# Fitting a nanobody to an AhpD family protein

A surface that mixes oily and charged side chains poses a double problem. A binder must cover the nonpolar patches closely enough to displace water, yet leave no polar group buried without a partner. The largely helical site considered here, on an alkylhydroperoxidase AhpD family core domain-containing protein from Gammaproteobacteria, is such a surface.

Target sequence: MSTTYASTIPHLELSDLNDNLPGVQDALREMGKAVTDTGFDKQLIELVKVRVSQINGCAYCAQLHLNIARQLGVSQARLDLLAVWRETSRRYSRRERVALGWAEALTDLAHRSIAADVYTDATEEFTETELMALTVAIANINAWNRICGPLHFSPPEPTS

The binder is a 120-residue nanobody (VHH), with binding loops CDR1, CDR2 and CDR3.

Starting sequence: QVQLVESGGGLVQAGGSLRLSCAASGSDSTIDVMGWYRQAPGKQREVVATSTDEGIINYADSVKGRFTISRDNDKNTVDLQMNNLKPEDTADYYCRAFEILEGPGYPIYWGQGTQVTVSS

Predicted structure:
């Protein structure tokens, strides 16, 4: 039995998606534009997108949204501990913690229904329009994670 | 498609001031982040100051209190007021624009640069 097995998993890239299915990126971008047009907090959206990408193991999306979050002024301290935000809740507002909890619950739908207190907290913290925008943003990043992660897209370089 | 045109560089004595300007054209999209970077000979390009379209501003530590970034969202312009210039501020200064498009593949644009020389 060979004990040395270099990765033979083929990698695809964003260019392969665009070459094969050129309308997909545009459709997902329009979905995202609908969210940003509501005026939802851009920093919070990026925190949520980073967290969801960590849960789904998408290196491409995690690095992309870390880059965007830093460009938007999210501090390194808040990004460094995001994966364990429940242990470091002092770094996050109640609004941010409720959004992160909502994002984690929606990302785990295949395994768990939404707990009543998670839903109640979300409806108390966000207006109907805000909660819809947040929910669509979470759906959007989950779609990208399922494309970019399992097909092994190479993550972008870190940028500030 | 987006083009950035810088102006305002030149030669100035230490302690002096310059104002750099950058105008973006050719975009149907909102420019989400605009800013200034600089590169001295033999050094890596480094951030100087950035501003988001919502007014979030960051400065490099070396320029805080001396440089002020300002932005006009309607004109897609970003200016850098540089006061109390020092010889170590000598560099090529580049305007940078960054559009946050949802999903991967968003563009980053650079200007051609404008030279700032600070003589002692």
């Amino acid at each position: 039995m060979s004990t040395t097995y270099a990765s033979t998993i083929p990698h695809l890239e964003l260019s392969d998606l665009n070459d094969n299915l050129p309308g997909v990126q545009d459709a997902l971008r329009e979905m995202g534009k609908a969210v940003t047009d509501t005026g939802f907090d851009k920093q919070l959206i990026e925190l949520v997108k980073v967290r969801v990408s960590q849960i789904n193991g998408c290196a491409y999306c995690a690095q992309l949204h870390l880059n965007i979050a830093r460009q938007l002024g999210v501090s390194q301290a808040r990004l460094d501990l995001l994966a364990v935000w429940r242990e470091t809740s002092r770094r996050y507002s109640r609004r941010e913690r409720v959004a992160l909890g909502w994002a984690e619950a929606l990302t785990d739908l295949a395994h768990r229904s939404i707990a009543a207190d998670v839903y109640t907290d979300a409806t108390e913290e966000f207006t109907e329009t805000e909660l819809m925008a947040l929910t669509v943003a979470i759906a959007n990043i989950n779609a990208w994670n399922r494309i970019c992660g399992p097909l092994h897209f190479s993550p972008p370089e870190p940028t500030s | 498609q987006v083009q950035l045109v810088e102006s305002g560089g030149g030669l100035v004595q230490a302690g002096g001031s310059l104002r750099l300007s950058c105008a973006a054209s050719g975009s149907d999209s909102t420019i989400d982040v605009m800013g200034w970077y600089r590169q001295a000979p033999g050094k890596q390009r480094e951030v100087v100051a950035t501003s988001t379209d919502e007014g979030i501003i960051n400065y490099a530590d070396s320029v805080k209190g001396r440089f002020t970034i300002s932005r006009d969202n309607d004109k897609n312009t970003v200016d850098l007021q540089m006061n109390n210039l020092k010889p170590e501020d000598t560099a090529d200064y580049y305007c940078r624009a960054f559009e946050i498009l949802e999903g991967p593949g968003y563009p980053i644009y650079w200007g051609q640069g404008t030279q700032v020389t600070v003589s002692s």

Numbering runs sequentially along each chain rather than by an antibody scheme. Every structure and outcome here is computed, and none is measured in a laboratory. Each mutant is built from and compared with the working design, the best so far. Initially this is the starting nanobody, for which no reliable bound pose is predicted.

## 1. E102N

The predicted verdict on E102N, in CDR3, is improved binding. A defined complex emerges, with the new asparagine resting against target G32. Glycine has no side chain and lets a partner approach the helix backbone, where a short, neutral amide plausibly fits better than a longer, charged glutamate. The mutation is kept.

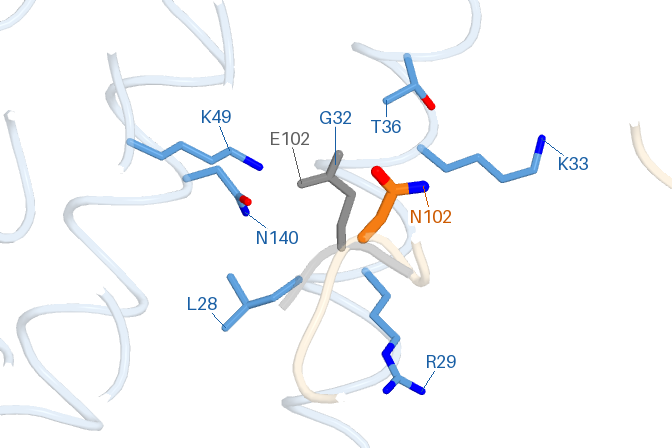
E102N near target G32, K33 and T36, with the old side chain gray, the new one orange and target residues blue. Throughout, dashed lines are the polar contacts of just the one model drawn; a bond that most other predictions lack is treated as absent in the text.

## 2. N58D, R96K and N102D

With N58D, R96K and N102D, predicted affinity falls far below that of the working design. Beforehand, binder N58 grazes target G73, R96 hydrogen-bonds to target Q71, and N102 meets target G32. Afterward, no pose is dependable. Restoring an acid at 102 or losing arginine's reach at 96 could be responsible, but the effects cannot be separated. The mutant is discarded.

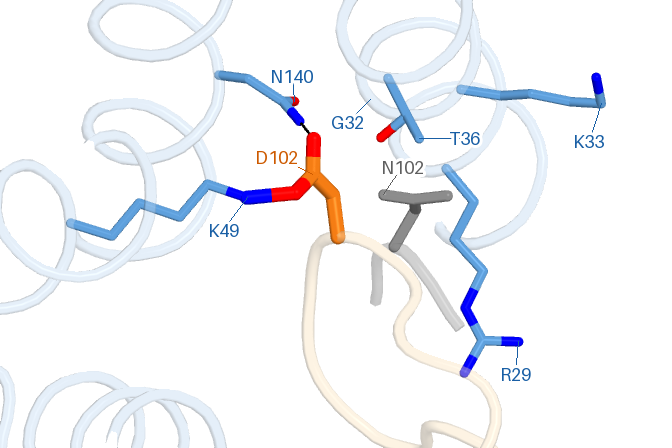
N102D with target R29, G32, K33 and T36.

## 3. Y106F

According to the prediction, the Y106F mutant binds better than the working design. The CDR3 tyrosine lies against target L64, N67 and T159, hydrogen-bonding to N67 and the backbone of target E157. Phenylalanine gives up those bonds but keeps the packing and extends it to target I68 and Q71. Without its hydroxyl, the ring apparently settles more fully against the helix. F106 is carried forward.

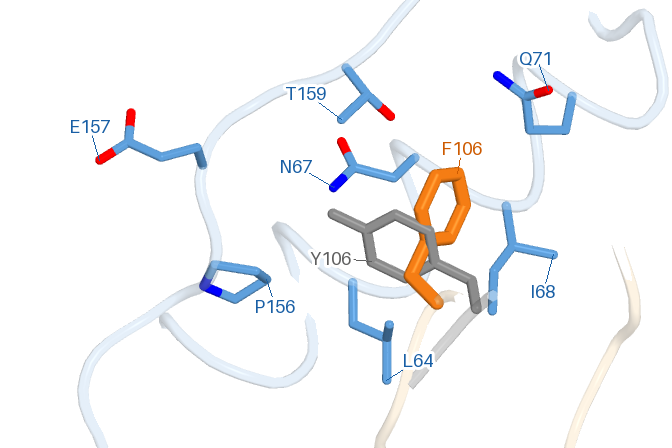
Y106F among target L64, N67, I68, Q71, E157 and T159.

## 4. E54W

E54W, in CDR2, likely makes a far poorer binder. The glutamate touches target K42 but sits near the like charge of target D41. Tryptophan removes that repulsion and contacts target K42 and L72. Elsewhere, binder T52 loses target L72, binder I56 loses target Q43, and binder I100 shifts from target I68 to K42. The bulky ring seems to displace its neighbors, and E54 stays.

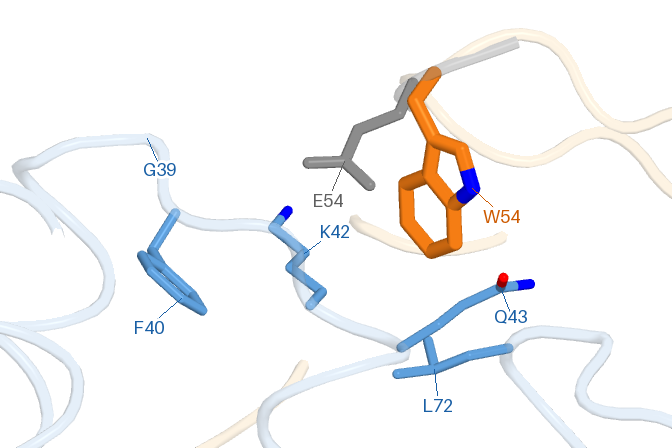
E54W beside target K42, Q43 and L72.

## 5. P104M

For P104M, the computed verdict is greatly worsened binding. This CDR3 proline nestles among target L14, Q25, Y60 and W144, while its backbone hydrogen-bonds to target R29. With methionine, no credible complex is found. Both residues are nonpolar, so proline's compact ring and its restraint of the loop are probably what matter. P104 remains.

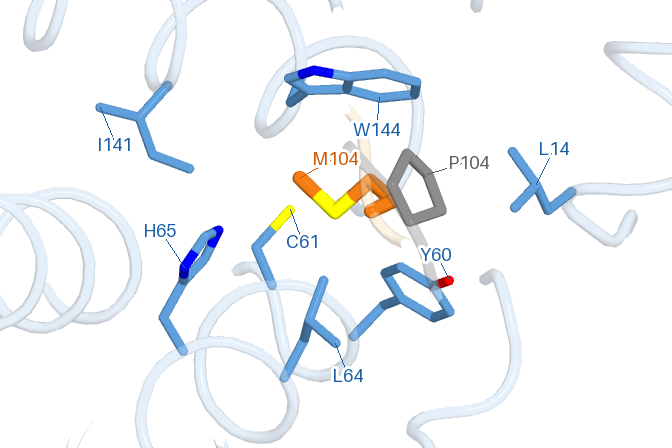
P104M with target L14, Y60, L64 and W144.

## 6. G103A

Modelled affinity drops steeply with G103A. The CDR3 glycine only brushes target R29, L64 and W144, yet adding a methyl group leaves the pose unresolved. Glycine may permit a backbone turn or a close approach that other residues make less comfortably. It is retained.

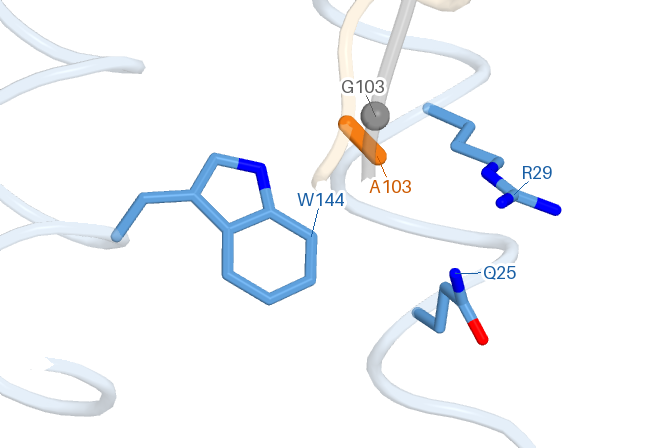
G103A near target Q25, R29 and W144.

## 7. D32M

The D32M mutant is predicted to bind far worse than the working design. In CDR1, D32 forms a salt bridge with target K42. Methionine cannot pair with that charge, and the nanobody no longer has a reliable placement, suggesting that the bridge helps anchor it. D32 stays.

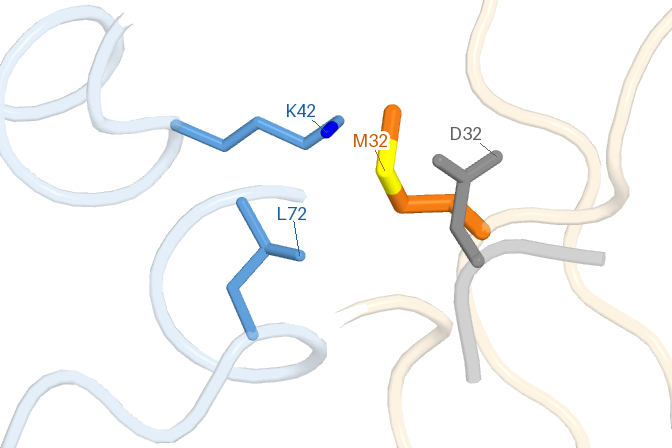
D32M beside target K42 and L72.

## 8. N102H, G103S and G105Y

Together, N102H, G103S and G105Y likely give a much weaker binder. Histidine keeps the asparagine's contacts with target G32 and K33, adding target R29 and a hydrogen bond to target T36. Serine moves to target Q25. Tyrosine trades glycine's slight contact with target Y60 and L64 for target L14, Q25 and a hydrogen bond to N18.

Meanwhile, binder L101 loses target R29, and the backbone of binder P104 switches its hydrogen bond from target R29 to Y60. The new contacts appear to come at the price of a reseated CDR3, though no single mutation can be blamed. None is kept.

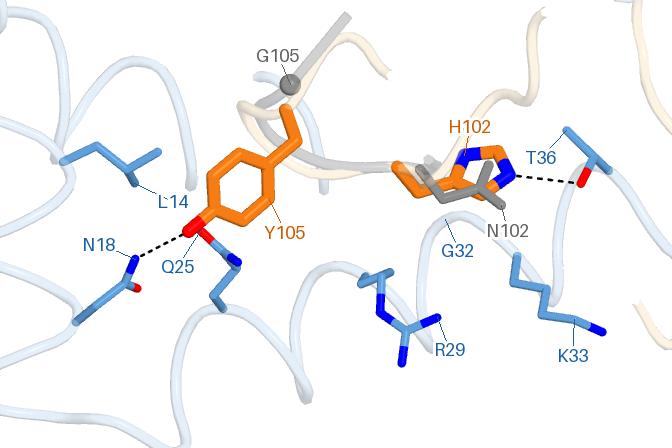
N102H and G105Y with target L14, N18, Q25, G32 and T36.

## 9. R96I, I100H and G105H

The predicted verdict on R96I, I100H and G105H is much worse binding. In the working design, R96 hydrogen-bonds to target Q71, I100 lies against target I68 and L72, and G105 skims target Y60 and L64. The mutant has no trustworthy pose. Losing the hydrogen bond, placing a polar ring on a nonpolar patch and crowding the loop are all possible causes. The set is dropped.

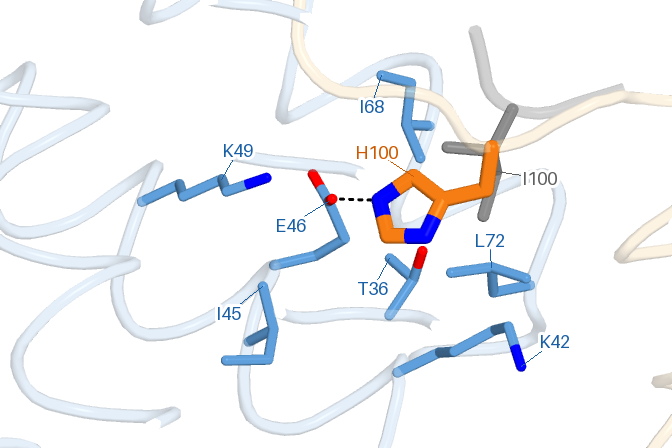
I100H near target K42, I68 and L72.

## 10. G103E

Computed affinity declines sharply with G103E. Glycine's light contacts with target R29, L64 and W144 give way to an uncertain pose. Glutamate might in principle pair with that arginine, but the similar result with alanine points to space or backbone geometry as the constraint. G103 remains.

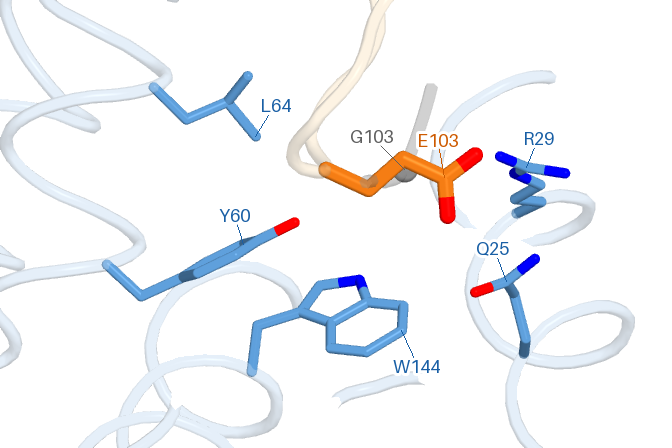
G103E, laid onto the earlier design's pose, near target R29, L64 and W144.

## 11. E54Q

According to the prediction, the E54Q mutant binds far better than the working design. Glutamine keeps the contact with target K42, removes the like charge near target D41, and hydrogen-bonds to the backbone of target G39, F40 and K42. Binder N102 loses its contact with target K33.

Tryptophan also removes the charge, so neutrality alone is not enough. The advantage probably lies in an amide that keeps glutamate's size while both donating and accepting hydrogen bonds. Q54 joins the working design.

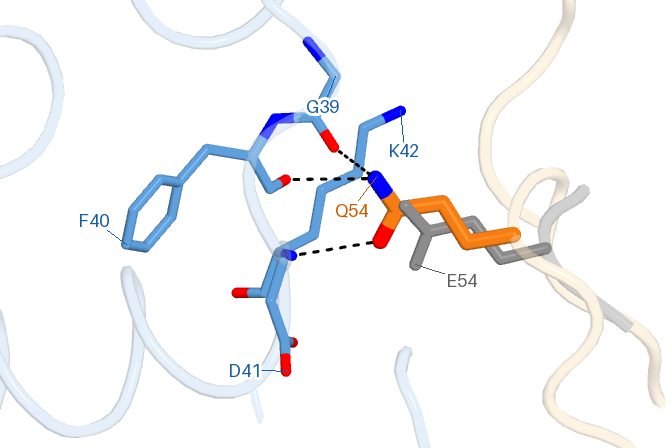
E54Q beside target G39, F40, D41 and K42.

## 12. D32E, G103S and F106L

The combination of D32E, G103S and F106L is likely a far poorer binder. Glutamate keeps the charge at 32, but the salt bridge to target K42 fades to a glancing contact. Serine grazes only target R29. Leucine retains target L64 and I68 but loses N67, Q71 and T159.

Binder V33 and L101 gain contacts with target L72 and T36, respectively. However, binder N102 loses target G32 and its hydrogen bond to T36, and binder P104 loses target L14. Even conservative substitutions can evidently disturb the fit, although their individual shares are unknown. None is adopted.

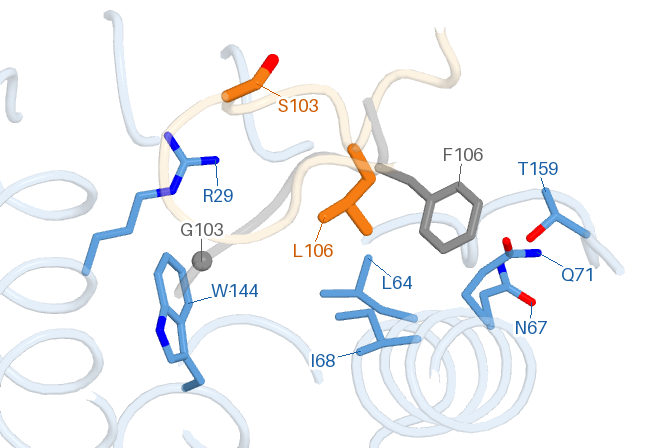
F106L and G103S with target R29, L64, N67, I68 and Q71.

## 13. I56N, N58G and L101W

For I56N, N58G and L101W, the modelled verdict is improved binding. In CDR2, asparagine preserves isoleucine's contact with target Q43, while glycine gives up a marginal contact with target G73. In CDR3, tryptophan lies against target R29 as leucine does, and its backbone gains a hydrogen bond to that residue. Binder I100 shifts from target I68 to K42.

An aromatic face suits arginine, and an amide suits glutamine, but the credit cannot be assigned to any one mutation. All are carried forward.

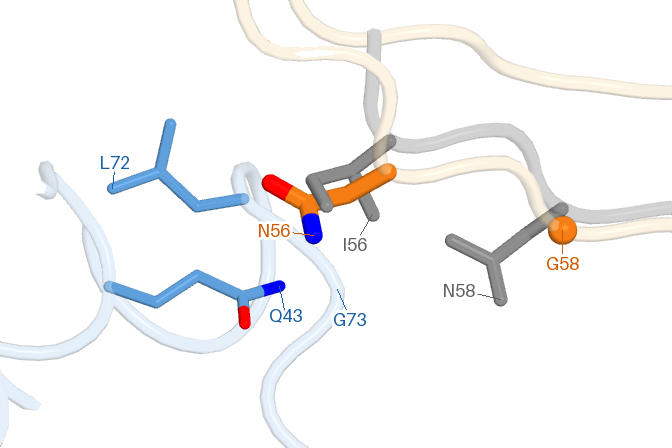
I56N and N58G near target Q43, L72 and G73.

## 14. F106D

With F106D, predicted affinity declines from that of the working design. Phenylalanine spans target N67, I68, Q71 and T159, whereas aspartate reaches only I68. Binder I100 moves back from target K42 to I68, and binder N102 loses its hydrogen bond to target T36. A small, charged group seems a poor substitute for a broad nonpolar ring. F106 stays.

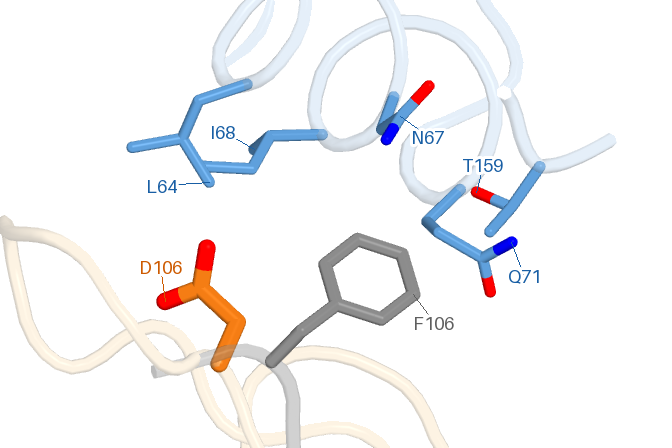
F106D among target N67, I68, Q71 and T159.

## 15. D32F

The D32F mutant is expected to bind far worse than the working design. The salt bridge to target K42 is lost, and no convincing pose remains. As with methionine, nonpolar bulk does not appear to replace the charge pair. D32 is retained.

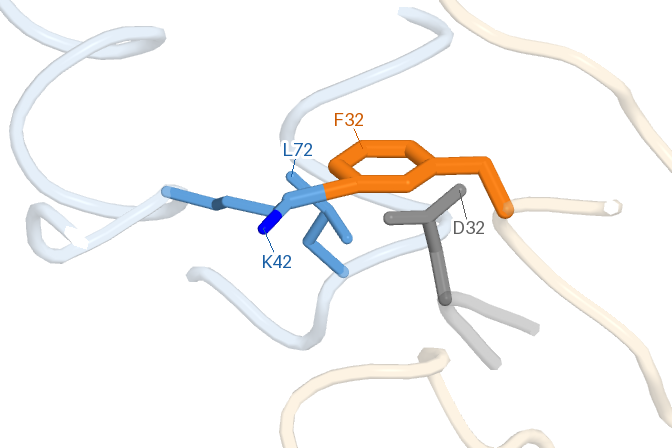
D32F beside target K42 and L72.

## What this target wants from a binder

The best design overall is mutant 13, which carries E54Q, I56N, N58G, L101W, E102N and Y106F. It is predicted to bind far better than the starting nanobody, with a confidently modelled interface.

Final sequence: QVQLVESGGGLVQAGGSLRLSCAASGSDSTIDVMGWYRQAPGKQREVVATSTDQGNIGYADSVKGRFTISRDNDKNTVDLQMNNLKPEDTADYYCRAFEIWNGPGFPIYWGQGTQVTVSS

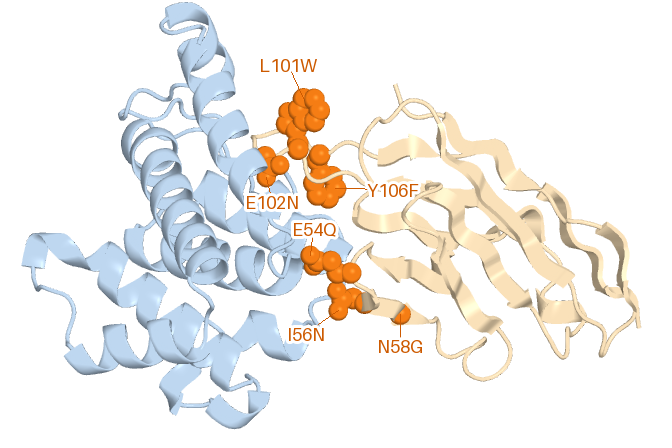
The whole final complex, with the target pale blue, the binder pale orange and side chains that differ from the start as orange spheres.

Around target K42, the predictions favor precise polar pairing. Binder D32 and D53 form salt bridges with the lysine, while neutral Q54 bonds to the target backbone near D41. Binder N56 meets target Q43, and binder V33, T52 and I100 cover target L72.

In CDR3, they favor a short amide at 102 against target G32, K33 and T36, glycine at 103, and proline at 104 among target L14, Q25, Y60 and W144. Phenylalanine is preferred at 106, joining binder F98 against target I68 and Q71. Binder R96 bonds to target Q71 and binder W101 to target R29, though neither position is tested alone.

The predictions disfavor nonpolar replacements for D32, an acid or a bulky ring at 54, glutamate at 102, a side chain at 103, a flexible substitute for P104, and aspartate at 106. Added contacts appear to help only when the neighboring residues still fit well.